The target is an HPr family phosphocarrier protein from Bacillales: MLSHTETMVRIVQEANEFQSSIVLKYNNKFIDAKSLLGLYTTMSDSEEYELHVNGTDAAEATKAMVQVFEKYGLRVKVAAS

Starting antibody Fv, with heavy (HC) and light (LC) chains each numbered sequentially: VH: EVQLQQSGPVLVKPGASVKISCKASGYEFDFYAIHWVRQSNGKSLEWIGRIRPSLGSISYKHNFKDKASLTVDKSSSTAYMELHSLTSEDSAVYYCARNQYDYWGQGTTLTVSS VL: QAVVTQESALTTSPGETVTLTCRSSTGAVTTRGNANWVQEKPDHLFTGLIAGNGIRFPGVPARFSGSLIGDKAALTITGAQTEDEAIYFCALLYDTTWVFGGGTKLTVL

Predicted complex (target, then binder):
Amino acid sequence: MLSHTETMVRIVQEANEFQSSIVLKYNNKFIDAKSLLGLYTTMSDSEEYELHVNGTDAAEATKAMVQVFEKYGLRVKVAAS
Amino acid sequence: EVQLQQSGPVLVKPGASVKISCKASGYEFDFYAIHWVRQSNGKSLEWIGRIRPSLGSISYKHNFKDKASLTVDKSSSTAYMELHSLTSEDSAVYYCARNQYDYWGQGTTLTVSS
Amino acid sequence: QAVVTQESALTTSPGETVTLTCRSSTGAVTTRGNANWVQEKPDHLFTGLIAGNGIRFPGVPARFSGSLIGDKAALTITGAQTEDEAIYFCALLYDTTWVFGGGTKLTVL
């Protein structure tokens, strides 16, 4: 099982493979999935995040991000584009 | 430690096909993209394509979509690139590189000579 | 179509700060199109330096940093060392296609 920090690094690494904007929403907080500092300072052991992906590669980016979240036991709901 | 070990150098005639392998170790292969890049004339780098093993999704640079075919064998943690209808213009050193280009294979020299 | 432009060569001295740039032909490099930076040493030894978000990969010396300067991506080496003599490539993502710059040969004298 990866530490919380290792999980955030993996999320950031995956997000930066895509051109799309990738943003997580939780309790009215918006977190840029491409920013390690943003994740570190705002991401918690929440029950569910809302995933917002916008861009030309959004379909693949969404699938990839969901897979990373599921791999590391984090719950995510995909928002409408 | 993360390693990408590529197959050895290849000398072929125009019109041939070749398959280059990239065996990964030291990480969870399925969950990291593999990019393929070639270096011509010892300097310029040209991105060929990328494959995501767990999703099976592939992206190619437009001019390579009929030249290259990317596959993986997840059970052996190996990525493959097959190159088709080779010409002397395809002579280059070919590299595999992991997600975000953090780790690279040692390169595979391809020589296409008549 | 997109062309990524880097200085062909730069010379610096040990201890000096040097900045390499990476320019997109299609417009300004933004946070969504951050550059990845890669080092090539002899014999064809490629190593990642900077992730697309500007973060150093593990094991990369702290003297390397990635940033945006004006409309370009930049790699700054603060206190260059003789072992930093190498060729440095940037790569930019355009939709689903990556484009590498021509590389900058850095000489440290």

All structures and binding effects here are computed predictions, not laboratory measurements.

## Design 1

Glutamine in place of HC Glu28, asparagine in place of HC Arg50 and threonine in place of LC Gly52 together reduced predicted affinity. Glu28 (CDR-H1) had formed a salt bridge with target Lys71, and Arg50 (CDR-H2) with target Glu60. Their neutral replacements kept neither, which probably explains the loss. LC position 52 (CDR-L2) only grazed target Asn16 either way.

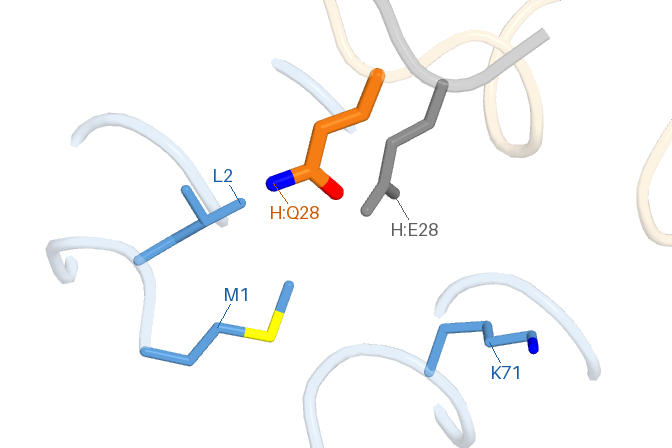
Glutamine in place of HC Glu28 near target Lys71, with the old side chain gray, the new one orange and target residues blue. The close-ups each come from a single predicted structure, whose polar contacts are dashed; only those that persist from model to model count as bonds in the text.

## Design 2

Next came threonine in place of HC Leu55 and glycine in place of LC Leu93, which hurt predicted binding. Leu55 (CDR-H2) had rested against target Lys63 and Ala64; threonine gained a backbone hydrogen bond to Lys63 but left Ala64. Glycine gave up the CDR-L3 packing on target Phe18 and Gln19. Lost nonpolar contact seemed the likely cost.

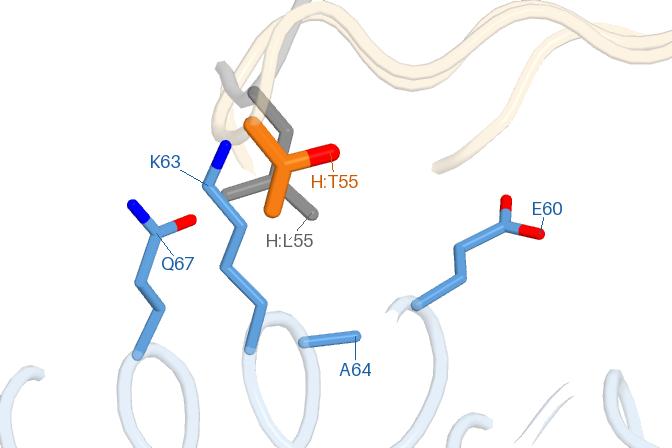
Threonine in place of HC Leu55, near target Lys63 and Ala64.

## Design 3

With tryptophan in place of HC Ser54 and phenylalanine in place of LC Arg32, the modelled interaction weakened against the starting design. Tryptophan (CDR-H2) still hydrogen-bonded to target Gln67, but nearby HC Arg52 lost its salt bridge to target Glu17, perhaps through crowding. Phenylalanine (CDR-L1) traded a hydrogen bond to the target's Gln19 backbone for contact with Ser21.

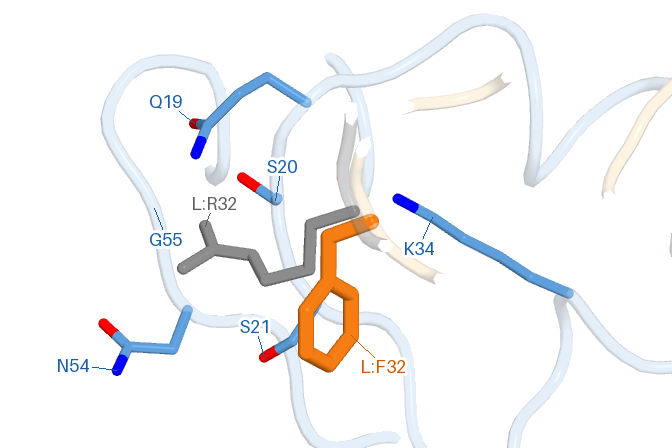
Phenylalanine in place of LC Arg32, near target Gln19 and Ser21.

## Design 4

The verdict on aspartate in place of HC Glu28 and arginine in place of LC Trp98 was improved predicted binding, making this the best design so far. Aspartate kept the salt bridge to target Lys71 and also packed against it. In CDR-L3, tryptophan had merely brushed target Glu17, whereas arginine paired with its charge and hydrogen-bonded to its backbone. Either change could have driven the gain.

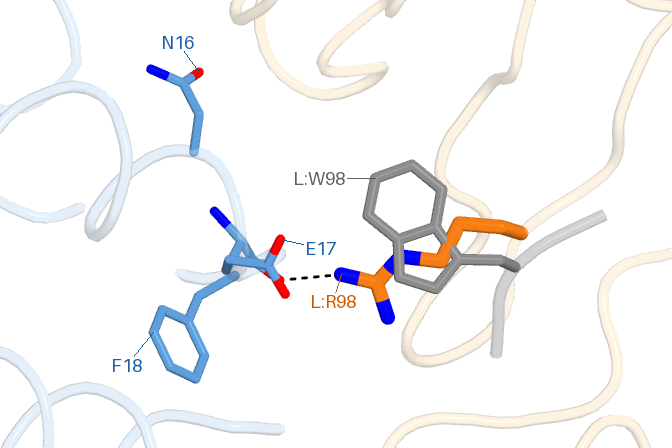
Arginine in place of LC Trp98, near target Asn16 and Glu17.

## Design 5

Predicted binding with leucine in place of HC Ser54, glycine in place of LC Arg32 and tyrosine in place of LC Arg98 was far worse than for design 4. Leucine touched target Gln67 but could not supply serine's hydrogen bond, and tyrosine lost arginine's bonds to target Glu17. LC position 32 stayed marginal. The lost polar contacts may have added up.

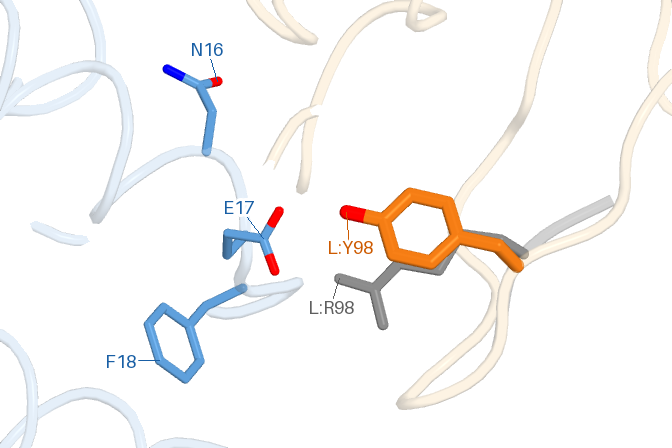
Tyrosine in place of LC Arg98, near target Asn16 and Glu17.

## Design 6

This design tried proline in place of HC Leu55 and leucine in place of HC Arg98; modelled binding dropped sharply. Proline abandoned target Lys63 and Ala64, and CDR-H1 lost contacts with target Arg10. Neither residue at HC position 98 (CDR-H3) steadily touched the target, so any effect there was presumably indirect, perhaps on loop shape.

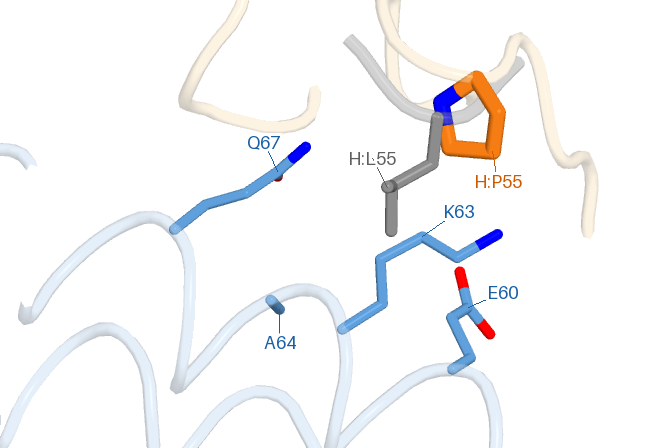
Proline in place of HC Leu55, near target Lys63 and Ala64.

## Design 7

Leucine in place of HC Asn99 and serine in place of LC Asn34 enhanced predicted affinity, and both were carried forward. Asn99 (CDR-H3) had packed on target Glu17; leucine also reached Gln13 and Glu14, plausibly covering the nonpolar stems of these helix side chains. In CDR-L1, serine hydrogen-bonded to target Asn16, replacing asparagine's bonds to the Asn16 and Phe18 backbone.

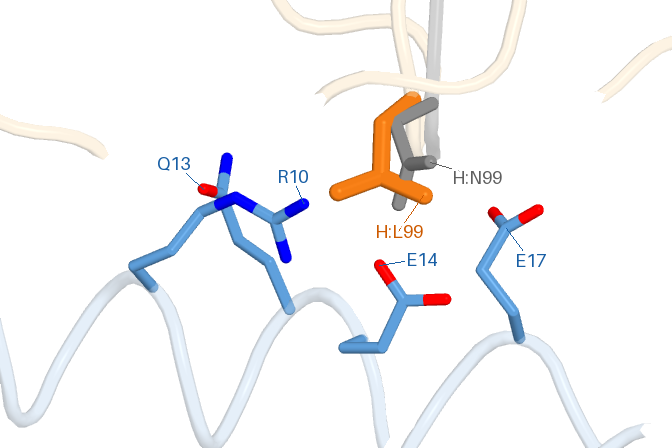
Leucine in place of HC Asn99, near target Gln13, Glu14 and Glu17.

## Design 8

Then came phenylalanine in place of HC Tyr101, aspartate in place of LC Gly54 and leucine in place of LC Phe57. They helped predicted binding, giving a new best design so far. HC position 101 (CDR-H3) and LC position 54 (CDR-L2) made no lasting target contact, and leucine sat against target Gln13 as phenylalanine had. Elsewhere, HC Gln100 gained a hydrogen bond to the target's Gln13 backbone, and LC Thr96 met target Asp57. The benefit may have been indirect.

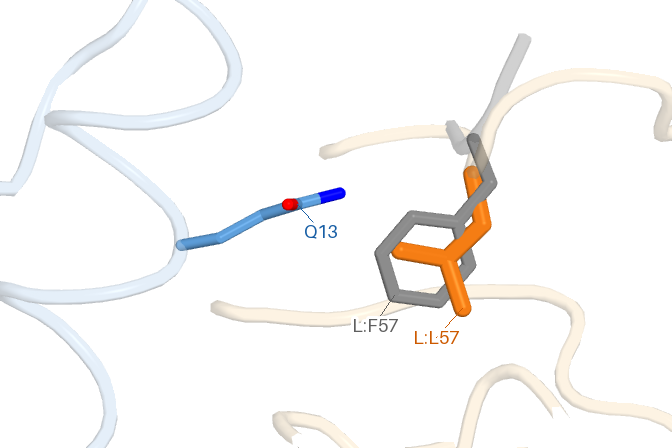
Leucine in place of LC Phe57, beside target Gln13.

## Design 9

With glutamine in place of LC Arg32 and asparagine in place of LC Gly52, the computed interaction lost strength against design 8. Arg32 had no steady partner by then, and glutamine only skimmed target Lys34. Asparagine added hydrogen bonds to target Asn16 and the Lys34 backbone, so the contacts did not explain the decline.

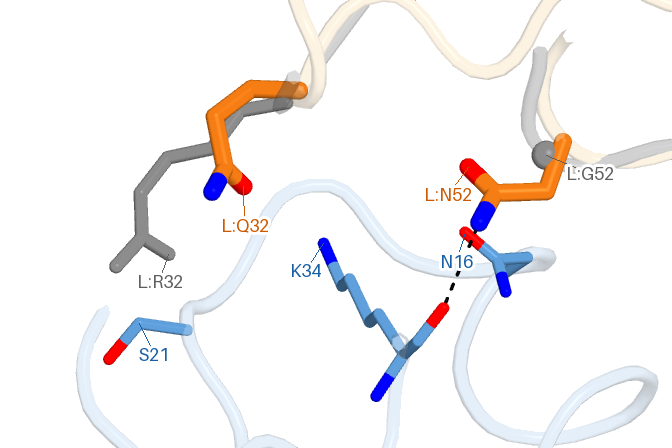
Asparagine in place of LC Gly52 and glutamine in place of LC Arg32, near target Asn16, Ser21 and Lys34.

## Design 10

For aspartate in place of HC Leu99 and threonine in place of LC Ser34, the prediction was greatly reduced binding. Aspartate gained a salt bridge to target Arg10, but put negative charge beside Glu14 and Glu17, where repulsion likely outweighed it. Threonine lost serine's hydrogen bonds to target Asn16, and HC Phe31 lost much of its packing.

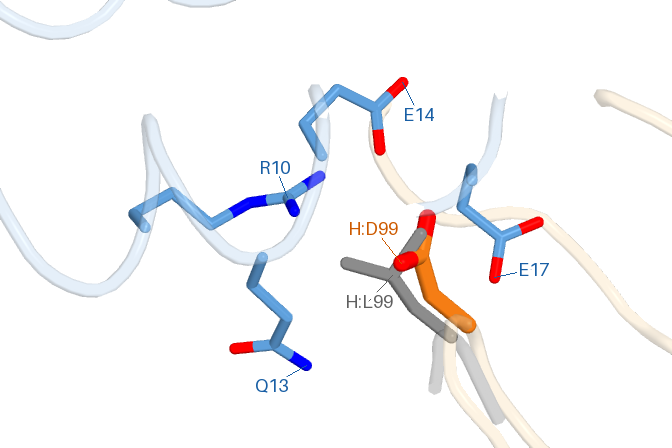
Aspartate in place of HC Leu99, among target Arg10, Glu14 and Glu17.

## Design 11

Modelled binding with tyrosine in place of HC Phe31 and phenylalanine in place of HC Arg50 was worse than for the best design so far. Phe31 (CDR-H1) had nestled among target Arg10, Gln67, Val68, Lys71 and Tyr72. Tyrosine packed only on Gln67 and Lys71, its hydroxyl perhaps fitting poorly. Removing Arg50 also erased salt bridges to target Glu17 and Glu60.

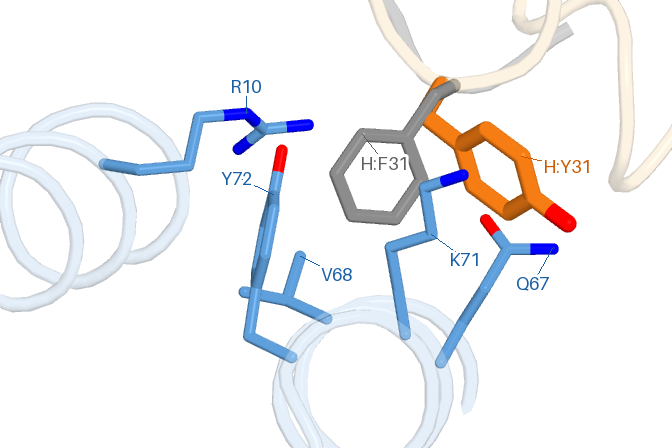
Tyrosine in place of HC Phe31, near target Arg10, Gln67, Val68, Lys71 and Tyr72.

## Design 12

Alanine was tried in place of HC Ser54, with tyrosine in place of LC Gly52; predicted binding fell steeply. The complex could not be placed reliably, leaving the new contacts unknown. Alanine lacks the hydroxyl that bonded to target Gln67, and tyrosine may have been too bulky beside target Asn16.

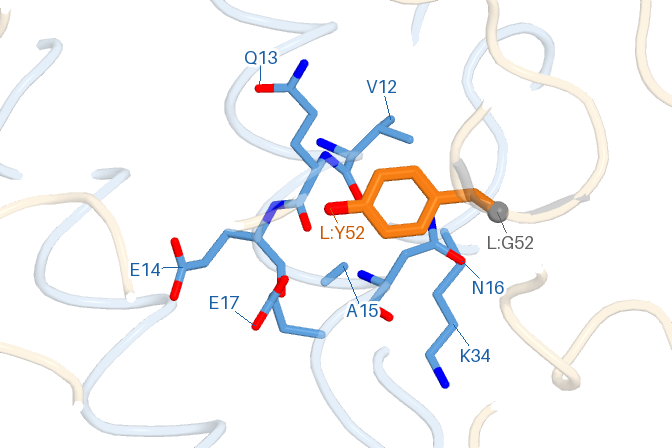
Tyrosine in place of LC Gly52, laid onto the earlier design's pose near target Asn16 and Lys34.

## Design 13

Asparagine in place of HC His35 and histidine in place of LC Leu57 strongly reduced predicted affinity. His35 (CDR-H1) had hydrogen-bonded to target Glu17, which the shorter asparagine apparently could not reach. The new histidine hardly met target Gln13, where leucine had packed. HC Gln100 also lost contacts with both target residues.

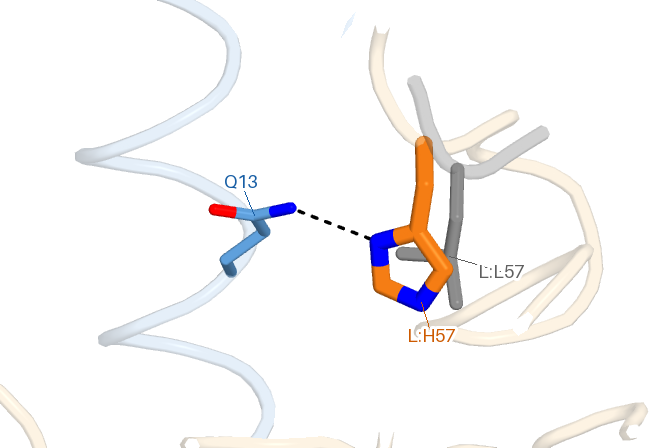
Histidine in place of LC Leu57, beside target Gln13.

## Design 14

Next were histidine in place of LC Gly52, leucine in place of LC Asp95 and tyrosine in place of LC Arg98, which badly hurt modelled binding. Histidine gained contacts with target Asn16 and Lys34. Leucine (CDR-L3) exchanged a hydrogen bond to target Thr56 for packing and a backbone bond to Gln19, while tyrosine lost the bond to the target's Glu17 backbone. Again, extra contacts at LC position 52 came with no overall gain.

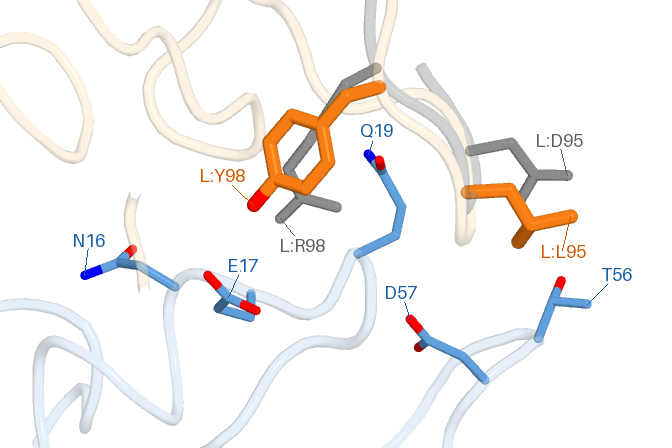
Leucine in place of LC Asp95 and tyrosine in place of LC Arg98, near target Glu17, Gln19 and Thr56.

## Design 15

With valine in place of both LC Ile55 and LC Arg98, the predicted interaction roughly kept its strength, and design 8 stayed. Val55 (CDR-L2) covered target Val12 and Leu36 as isoleucine had. Val98 lost the bond to the target's Glu17 backbone, suggesting that arginine was dispensable by then and that its loss alone did not explain the tyrosine designs.

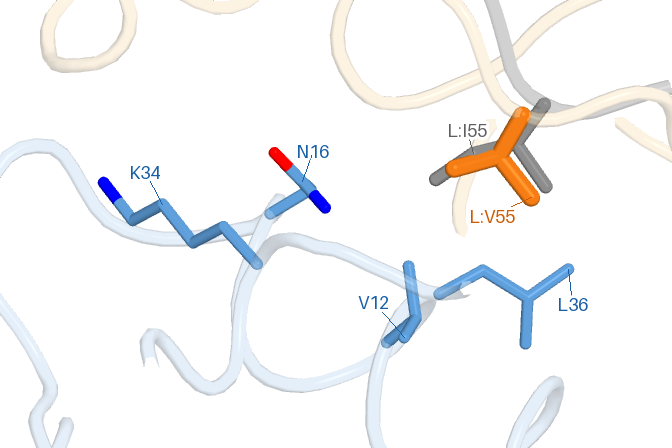
Valine in place of LC Ile55, near target Val12 and Leu36.

## Design 16

The verdict on isoleucine in place of HC Ser59 and tryptophan in place of LC Arg32 was essentially unchanged predicted binding, so neither was kept. HC position 59 (CDR-H2) only brushed target Glu60 either way. Tryptophan found contact with target Ser21 and Lys34, perhaps offset by HC Arg50 losing target Glu17.

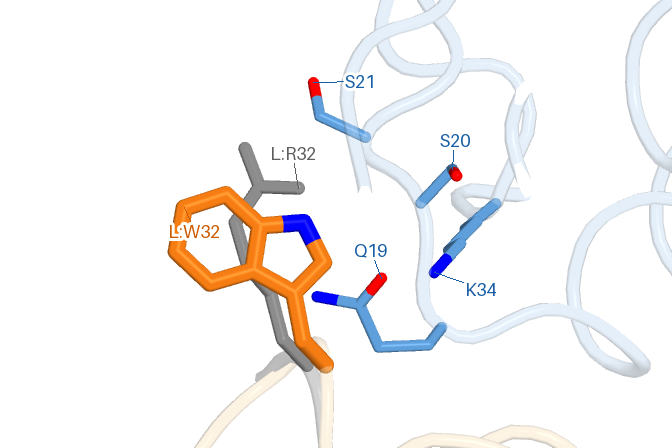
Tryptophan in place of LC Arg32, near target Ser21 and Lys34.

## What the target wants

Design 8 was the best overall, with a confidently modelled interface and far better predicted binding than the start. It carried HC Asp28, Leu99 and Phe101, plus LC Ser34, Asp54, Leu57 and Arg98.

Its sequence: VH: EVQLQQSGPVLVKPGASVKISCKASGYDFDFYAIHWVRQSNGKSLEWIGRIRPSLGSISYKHNFKDKASLTVDKSSSTAYMELHSLTSEDSAVYYCARLQFDYWGQGTTLTVSS VL: QAVVTQESALTTSPGETVTLTCRSSTGAVTTRGSANWVQEKPDHLFTGLIAGNDIRLPGVPARFSGSLIGDKAALTITGAQTEDEAIYFCALLYDTTRVFGGGTKLTVL

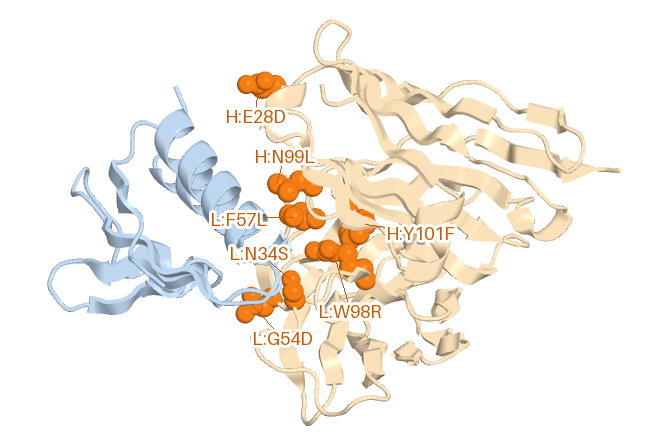
The final complex, with the target pale blue, the binder pale orange and changed side chains as orange spheres.

Changes always came in groups, so preferences at single positions are inferences. The predictions favored hydrogen-bond donors and positive charge around target Glu14, Glu17 and Glu60, supplied by HC His35, Arg50, Arg52 and Gln100. They also favored an acid at HC 28 facing target Lys71, and serines at HC 54 and LC 34 bonding to target Gln67 and Asn16.

For packing, they favored HC Phe31 between the target's helices, HC Leu55 on target Lys63 and Ala64, HC Leu99 and LC Leu57 on target Gln13, and LC Leu93 on target Phe18. Isoleucine or valine at LC 55 suited target Val12 and Leu36, and LC 98 accepted arginine or valine.

The predictions argued against negative charge at HC 99, neutral residues at HC 50, tyrosine at LC 98, and replacing HC Ser54 or Leu55. Every design with a side chain at LC 52 also fared worse, even when it added contacts, so glycine remained the favored choice there.